Reshaping a nanobody against an actinomycete carrier domain

Our target, a carrier domain-containing protein from Actinomycetes, has this sequence: MSAPVASAAAVTVADRVRVALRLQFGALVDPVGADDLLSDALGDRYDSLAALECVCRIESTFGIEVDFVEHDIRHHFSTLRLIAEFVAERLEDLAVLGGATDS

Our starting binder, a nanobody of 122 residues, has this one: QVQLVESGGGLVQAGGSLRLSCAASGSLDGLLGMGWYRQAPGKQRELVAVIFIDGDLFYADSVEGRSTISSDNAKNTVYLQLSSLKPEDTAVYYCNAAIKHPSRPFSFRRYWGQGTQVTVSS

Predicted complex (target, then binder):
């Protein structure tokens, strides 16, 4: 069945995360490996303000709310892979609960 | 400690406009951005718009072209102009401020107002 090749346009969470960061950082993100620290790979371009902008783009792209806990954002948004894993976990949580709490 | 007070909500007819205001008070040292989220009954709270401390603007895809965020730095106030309102825009609108942790990079605190109700009648 050749439908999987046509359906290869199905975009993974990781692919969508990379697209979202490309909107913010442009071509600078293209050589960044999934396990590279964004702070190392992007240098001064990835400061606290840029990290907040990244959170906002991820929230909008995936329809999730990132609940800030001081150390969680530092860890979860440190690499492309970790962002993708965080997003996937949040989307699974929403699907399992069927209706998240109001707050 | 930061306090956020929203105003400007209310009942409006479809097609109408409202301007929401958020006045910030307290210590704003380390402010990275201020913005608006909204929560309709039975739904998740969603991002609407953010104005970052460097002046960059971000709008969520869901509000495509029907909102404008702005600030008055002298008054520590952020505004959200909503236009072409639809019944689907009915929600509690929350002001939010993100403040960096004073000693830790990439660590943030998020402060919320109590919300202002926007109701759009058909």
């Amino acid at each position: 069945m050749s439908a999987p090749v046509a359906s290869a346009a199905a975009v993974t969470v990781a692919d969508r995360v990379r697209v979202a960061l490309r909107l913010q950082f442009g071509a600078l993100v293209d050589p960044v490996g999934a396990d590279d620290l964004l702070s190392d790979a992007l240098g001064d371009r990835y400061d606290s303000l840029a990290a907040l902008e990244c959170v906002c783009r991820i929230e909008s792209t995936f329809g999730i709310e990132v609940d800030f806990v001081e150390h969680d954002i530092r860890h979860h948004f440190s690499t492309l892979r970790l962002i993708a894993e965080f997003v996937a976990e949040r989307l699974e949580d929403l699907a399992v609960l069927g209706g998240a709490t109001d707050s | 400690q930061v306090q956020l007070v929203e105003s400007g909500g209310g009942l409006v007819q479809a097609g109408g406009s409202l301007r929401l205001s958020c006045a910030a008070s307290g210590s704003l040292d380390g402010l990275l951005g201020m913005g608006w989220y909204r929560q309709a009954p039975g739904k998740q709270r969603e991002l609407v718009a953010v104005i970052f401390i460097d002046g960059d603007l971000f709008y969520a895809d869901s509000v495509e072209g029907r909102s404008t965020i702005s600030s008055d730095n002298a008054k520590n106030t952020v505004y959200l102009q909503l236009s072409s309102l639809k019944p689907e825009d009915t929600a509690v609108y929350y002001c939010n401020a993100a403040i960096k942790h004073p000693s830790r990079p990439f660590s943030f605190r998020r402060y919320w107002g109590q919300g202002t109700q926007v109701t759009v009648s058909s």

The site lies mainly along the target helix running from S48 to S60, which displays L49, L52 and C56 among charged residues such as E53 and E59. Beside it are a loop bearing E65 and F68, and a further stretch with E70, I73 and R74. Numbering is sequential along each chain, without an antibody scheme.

Every structure here is computed, and every verdict on binding comes from calculation rather than measurement. Each design is built on the best so far, which we call the parent, and compared with it. Substitutions are always in the nanobody.

We begin in CDR3 with F106Y+F108T. F106 lies against target S39, Y46, D47, S48 and R74, while F108 nestles among S48, A51, L52, F68 and I73. Predicted affinity falls sharply, and no reliable complex emerges. Threonine is probably too small and polar for that largely hydrophobic patch, though tyrosine's added hydroxyl may also matter.

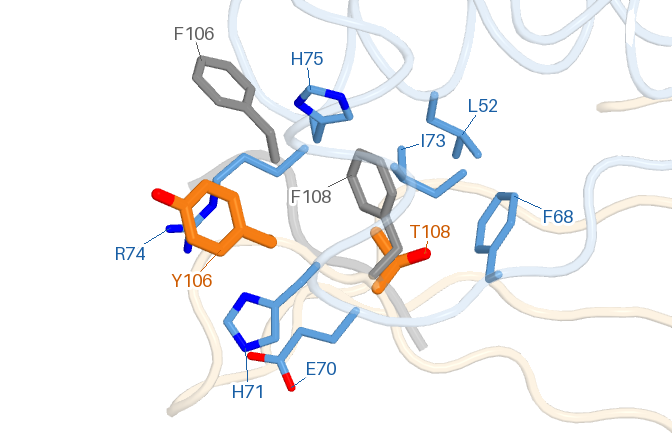
F106Y+F108T overlaid on the parent's pose near target F68, I73 and R74, with old side chains gray, new ones orange and target residues blue. Throughout, dashed lines are the polar contacts of just the one model drawn; the text counts only contacts that most of the models share.

Next comes L32I+F58S. In CDR1, L32 touches target S48 and L49; in CDR2, F58 covers target C56, R57 and S60. This is a poorer predicted binder. I32 meets L49 and L52, and the nanobody's W112 reaches target E65, but the new serine only grazes C56 and S60. Losing the ring's broad surface is the likely cost.

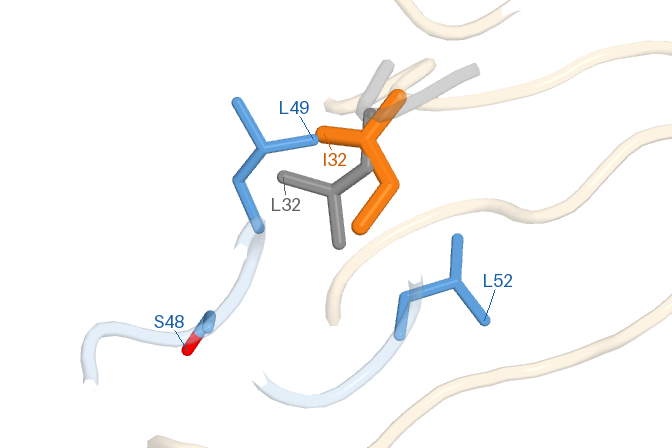
L32I beside target S48, L49 and L52.

F52M+I53M alters neighbors in CDR2. F52 spans target L49, L52, E53 and C56, and I53 leans on L49. Predicted affinity is lower. M52 no longer reaches C56, M53 finds no lasting partner, and the nanobody's F58 slips off target S60. Flexible methionines may cover this helix less well than the more rigid originals.

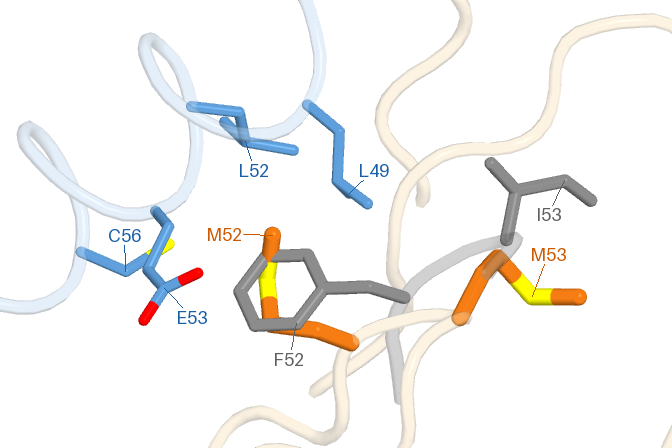
F52M+I53M with target L49, L52, E53 and C56.

With F58Q+P105G, we replace the ring over target C56, R57 and S60, along with a CDR3 proline that brushes target S48 and R74. Predicted affinity falls steeply. The nanobody docks differently, with Q58 hydrogen-bonding to S48 and G105 just reaching S60. Either the missing ring or a floppier loop could have unsettled the original pose.

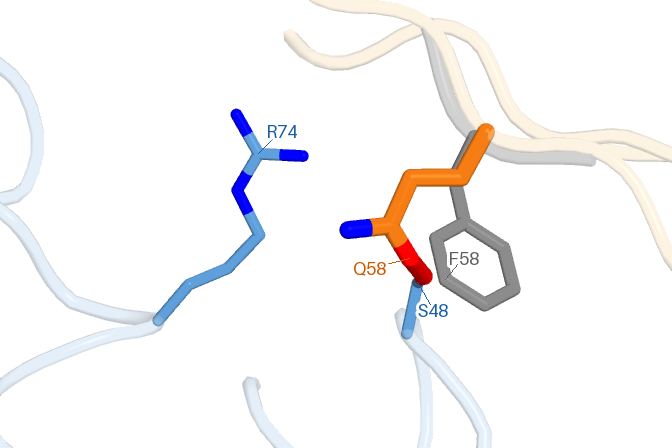
F58Q near target S48 and R74, with the parent overlaid on the new pose.

Now take D54W+F58Y. D54 rests on target L49, and F58 on target C56, R57 and S60. The design is a much poorer predicted binder, with no dependable pose to inspect. Tryptophan adds considerable bulk and tyrosine only a hydroxyl, so we might suspect the former, but the pair does not separate them.

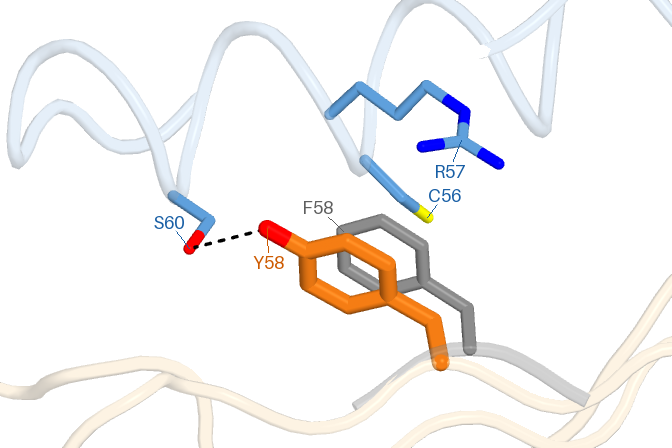
F58Y with target C56, R57 and S60.

H101R+P105D takes us back to CDR3, where H101 hydrogen-bonds to target E70 and P105 skims target S48 and R74. Predicted affinity falls. Despite its positive charge, R101 holds no steady contact, and D105 remains as peripheral as the proline. The cost may lie in the lost bond or in altered loop shape.

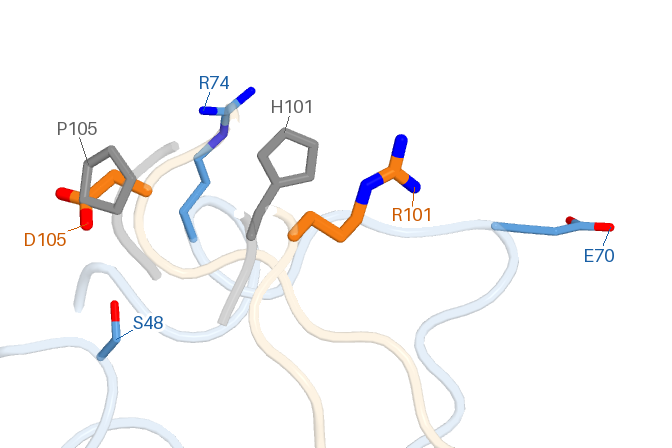
H101R+P105D near target S48, E70 and R74.

In H101Y+R110L, that histidine beside target E70 changes together with R110, which forms a salt bridge to target E59 and lies against F68. Predicted affinity is far lower, and the model offers no trustworthy complex. Leucine is hydrophobic but cannot pair with a carboxylate, a plausible contribution alongside the histidine's replacement.

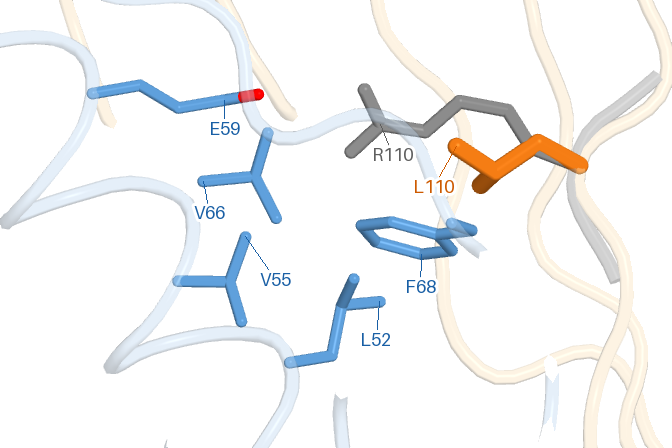
R110L overlaid on the parent's pose near target E59, V66 and F68.

D54W+F108V changes the aspartate on target L49 and the ring enclosed by target S48, A51, L52, F68 and I73. The result is a large fall in predicted affinity, without a credible pose. Valine keeps hydrophobicity but probably lacks the reach. However, D54W has already appeared in a much poorer predicted binder, so either could be responsible.

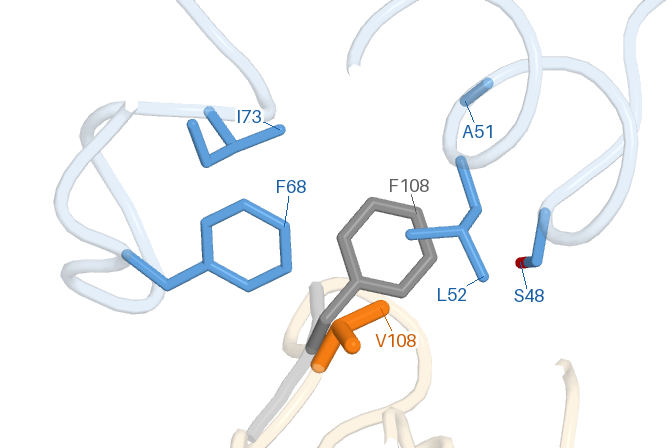
F108V overlaid on the parent's pose among target S48, A51, L52, F68 and I73.

Consider D54N+S107L. D54 contacts target L49, while S107 touches target E70 and hydrogen-bonds to R74. Predicted affinity is essentially unchanged, and we keep the parent. N54 still rests on L49, whereas L107 only grazes R74. Apparently neither the aspartate's charge nor the serine's hydrogen bond is essential.

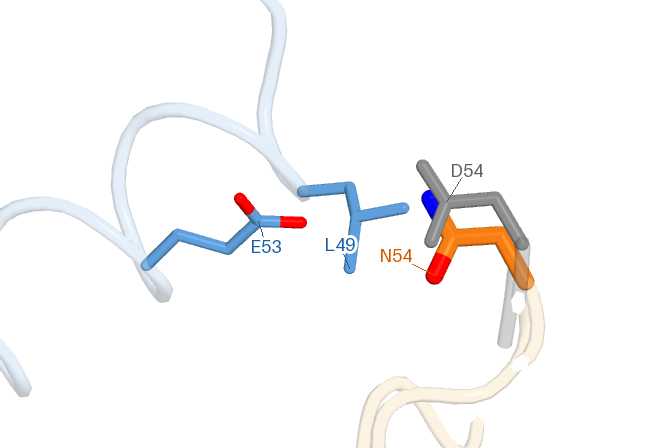
D54N beside target L49 and E53.

R104S+S107D changes the same serine, next to target E70 and R74, and also R104. That arginine forms a salt bridge with E70 and a hydrogen bond with target H71, but sits near the like-charged R74. Predicted affinity holds about level, so the parent stays. S104 now hydrogen-bonds to R74, and D107 lies against it. The backbone bond to target S48 passes from the nanobody's F106 to P105, and its R110 gains a bond to the backbone of target V66. These gains and the relieved repulsion may offset the lost salt bridge.

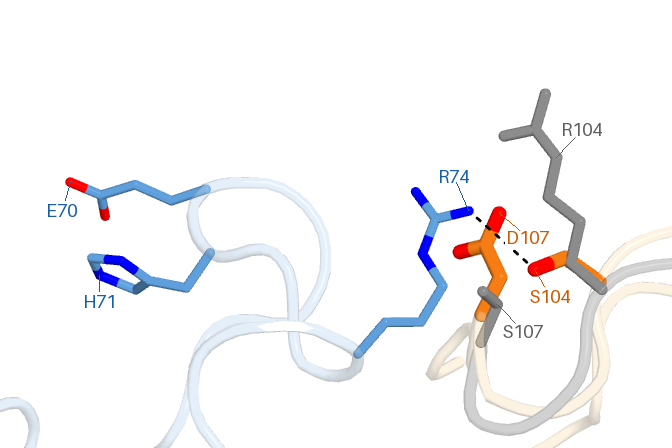
R104S+S107D with target E70, H71 and R74.

F52D+F108A replaces two rings that share target L52, one also touching L49, E53 and C56, the other S48, A51, F68 and I73. Predicted affinity drops a long way, and no pose can be trusted. Alanine would leave hydrophobic surface uncovered, while aspartate would bring negative charge close to E53. Both seem unfavorable.

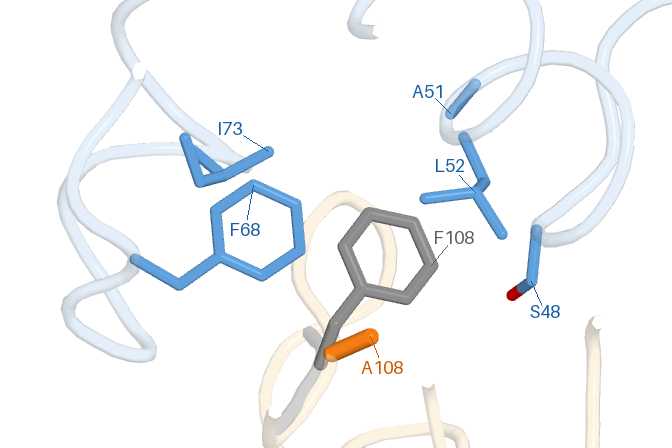
F108A overlaid on the parent's pose among target S48, A51, L52, F68 and I73.

Then we have H101R+F108N, changing the histidine bonded to target E70 and the ring between target L52, F68 and I73. This is a far poorer predicted binder, lacking a reliable pose. H101R cost less when paired with P105D, which points toward the asparagine, a polar amide ill suited to these hydrophobic neighbors.

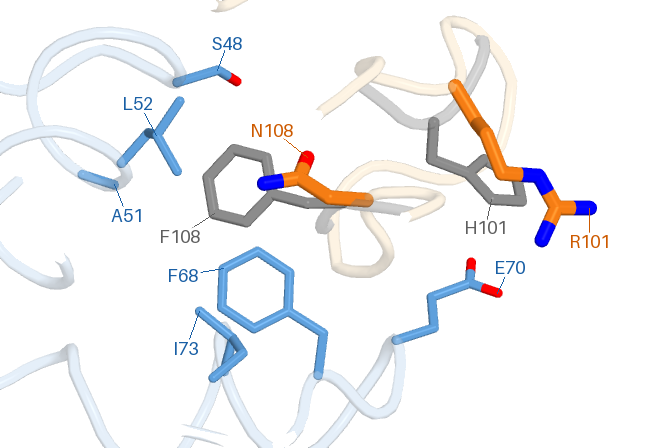
H101R+F108N overlaid on the parent's pose near target L52, F68, E70 and I73.

In S107H+R110S, the original serine meets target E70 and R74, and the arginine meets target E59 and F68. Predicted affinity is much lower, and the docking is uncertain. Position 107 has accepted leucine and aspartate in other pairs, so suspicion falls on removing R110, although histidine could bring problems of its own.

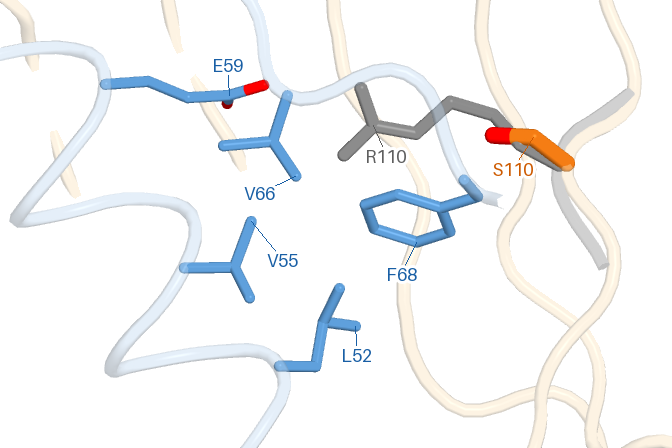
R110S overlaid on the parent's pose near target E59, V66 and F68.

G33M+D56N involves a CDR1 glycine that scarcely touches target L52 and a CDR2 aspartate close to the like-charged target E53. Predicted affinity rises, and this design becomes the parent. M33 lies against L52 and target C56, and N56 hydrogen-bonds to E53. Elsewhere, the nanobody's W112 gains target E65, while its L32 leaves S48 and its F58 leaves C56. Filling a hydrophobic gap and removing a repulsion are both plausible benefits, and we cannot divide the credit.

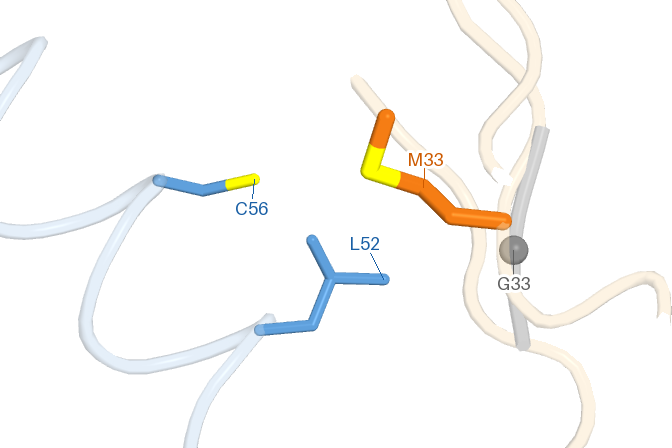
G33M with target L52 and C56.

On that background comes A98V+K100E in CDR3, where A98 touches target L52 and K100 touches target S48. This is a better predicted binder, so both substitutions are carried forward. V98 reaches target F68 as well as L52, and E100 hydrogen-bonds to S48. The nanobody's F58 regains target C56 and its R110 bonds to the V66 backbone, although F106 loses Y46 and its backbone bond to S48. Fuller packing, the new hydrogen bonds, or both may explain the gain.

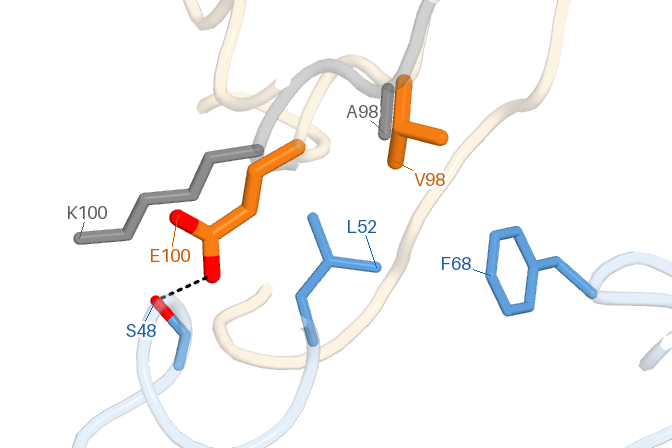
A98V+K100E with target S48, L52 and F68.

We turn to L32I+F58H. L32 now sits on target L49 and L52, and F58 on target C56, R57 and S60. Predicted affinity stays about the same, and the parent is retained. I32 keeps both leucine contacts, H58 lies on C56 and R57 while hydrogen-bonding to S60, and the nanobody's V50 picks up C56. Since L32I also accompanied F58S, the comparison suggests that a compact ring serves position 58 better than serine, with the caveat that the parents differ.

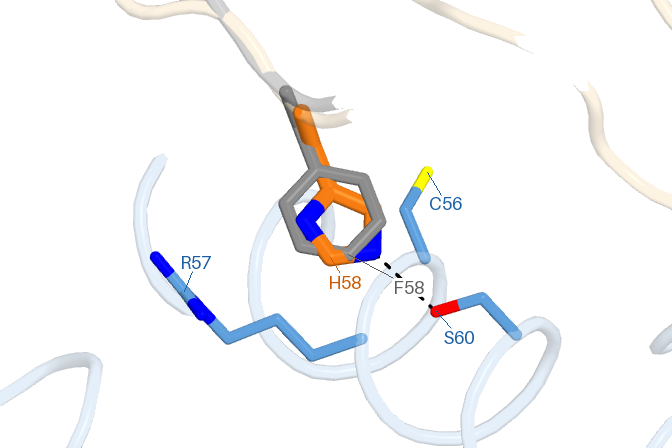
F58H with target C56, R57 and S60.

F52L+F108D changes the ring across target L49, L52, E53 and C56 and the ring against target S48, L52, F68 and I73. Predicted affinity falls heavily. L52 of the nanobody keeps only L49 and E53, and D108 only F68, so neither covers target L52. The nanobody's E100 also loses its bond to S48, and F106 leaves D47 and S48. Less packing and a charge on hydrophobic surface probably both contribute.

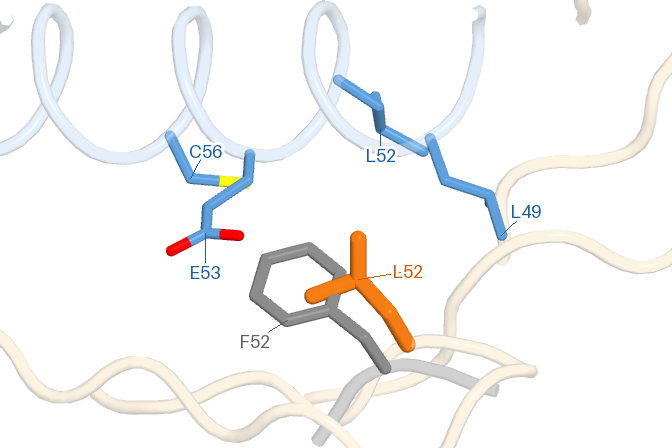
F52L with target L49, L52, E53 and C56.

In F106L+R110D, the original ring touches target D47, S48, A51 and R74, while the arginine engages target E59, F68 and the V66 backbone. The design is a much poorer predicted binder. It adopts another pose, where L106 just brushes target E53 and D110 has no stable partner. In the parent's pose, aspartate would probably be repelled by E59, and the smaller leucine may add to the loss.

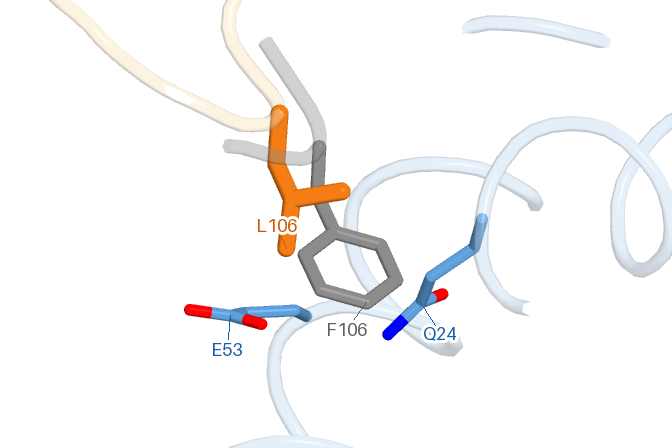
F106L near target Q24 and E53, with the parent overlaid on the new pose.

The best design overall is therefore G33M+D56N+A98V+K100E, with far higher predicted affinity than the start and a confidently modelled interface.

Its sequence is: QVQLVESGGGLVQAGGSLRLSCAASGSLDGLLMMGWYRQAPGKQRELVAVIFIDGNLFYADSVEGRSTISSDNAKNTVYLQLSSLKPEDTAVYYCNAVIEHPSRPFSFRRYWGQGTQVTVSS

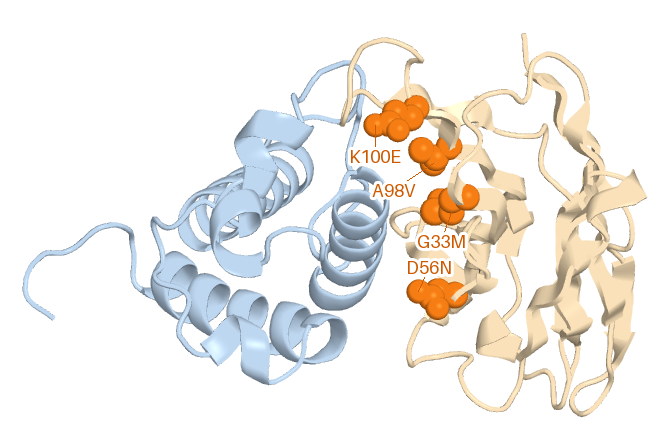
The final complex, with the target pale blue, the nanobody pale orange and the side chains that differ from the start as orange spheres.

So what does this target want? The predictions favor close hydrophobic coverage of target L49, L52, C56, F68 and I73. In the nanobody, that means phenylalanine at 52 and 108, methionine at 33 and valine at 98, supported by leucine or isoleucine at 32 and phenylalanine or histidine at 58. F106 is worth retaining beside target D47 and S48.

Around this core, they favor R110 paired with target E59, which framework Y37 also hydrogen-bonds, and framework R45 paired with target E65, though those framework residues are untested. Glutamate at 100 suits target S48. Neutral asparagine at 56 avoids repelling target E53, even though its hydrogen bond is not evident in the final model. Positions 104 and 107 appear more tolerant.

The predictions argue against smaller or polar residues at 108, shrinking the ring at 52, losing the positive charge at 110, and tryptophan at 54. Because every substitution comes with a partner, these preferences remain inferences, best supported at 108 and 110, where varied replacements all accompany large falls in predicted affinity.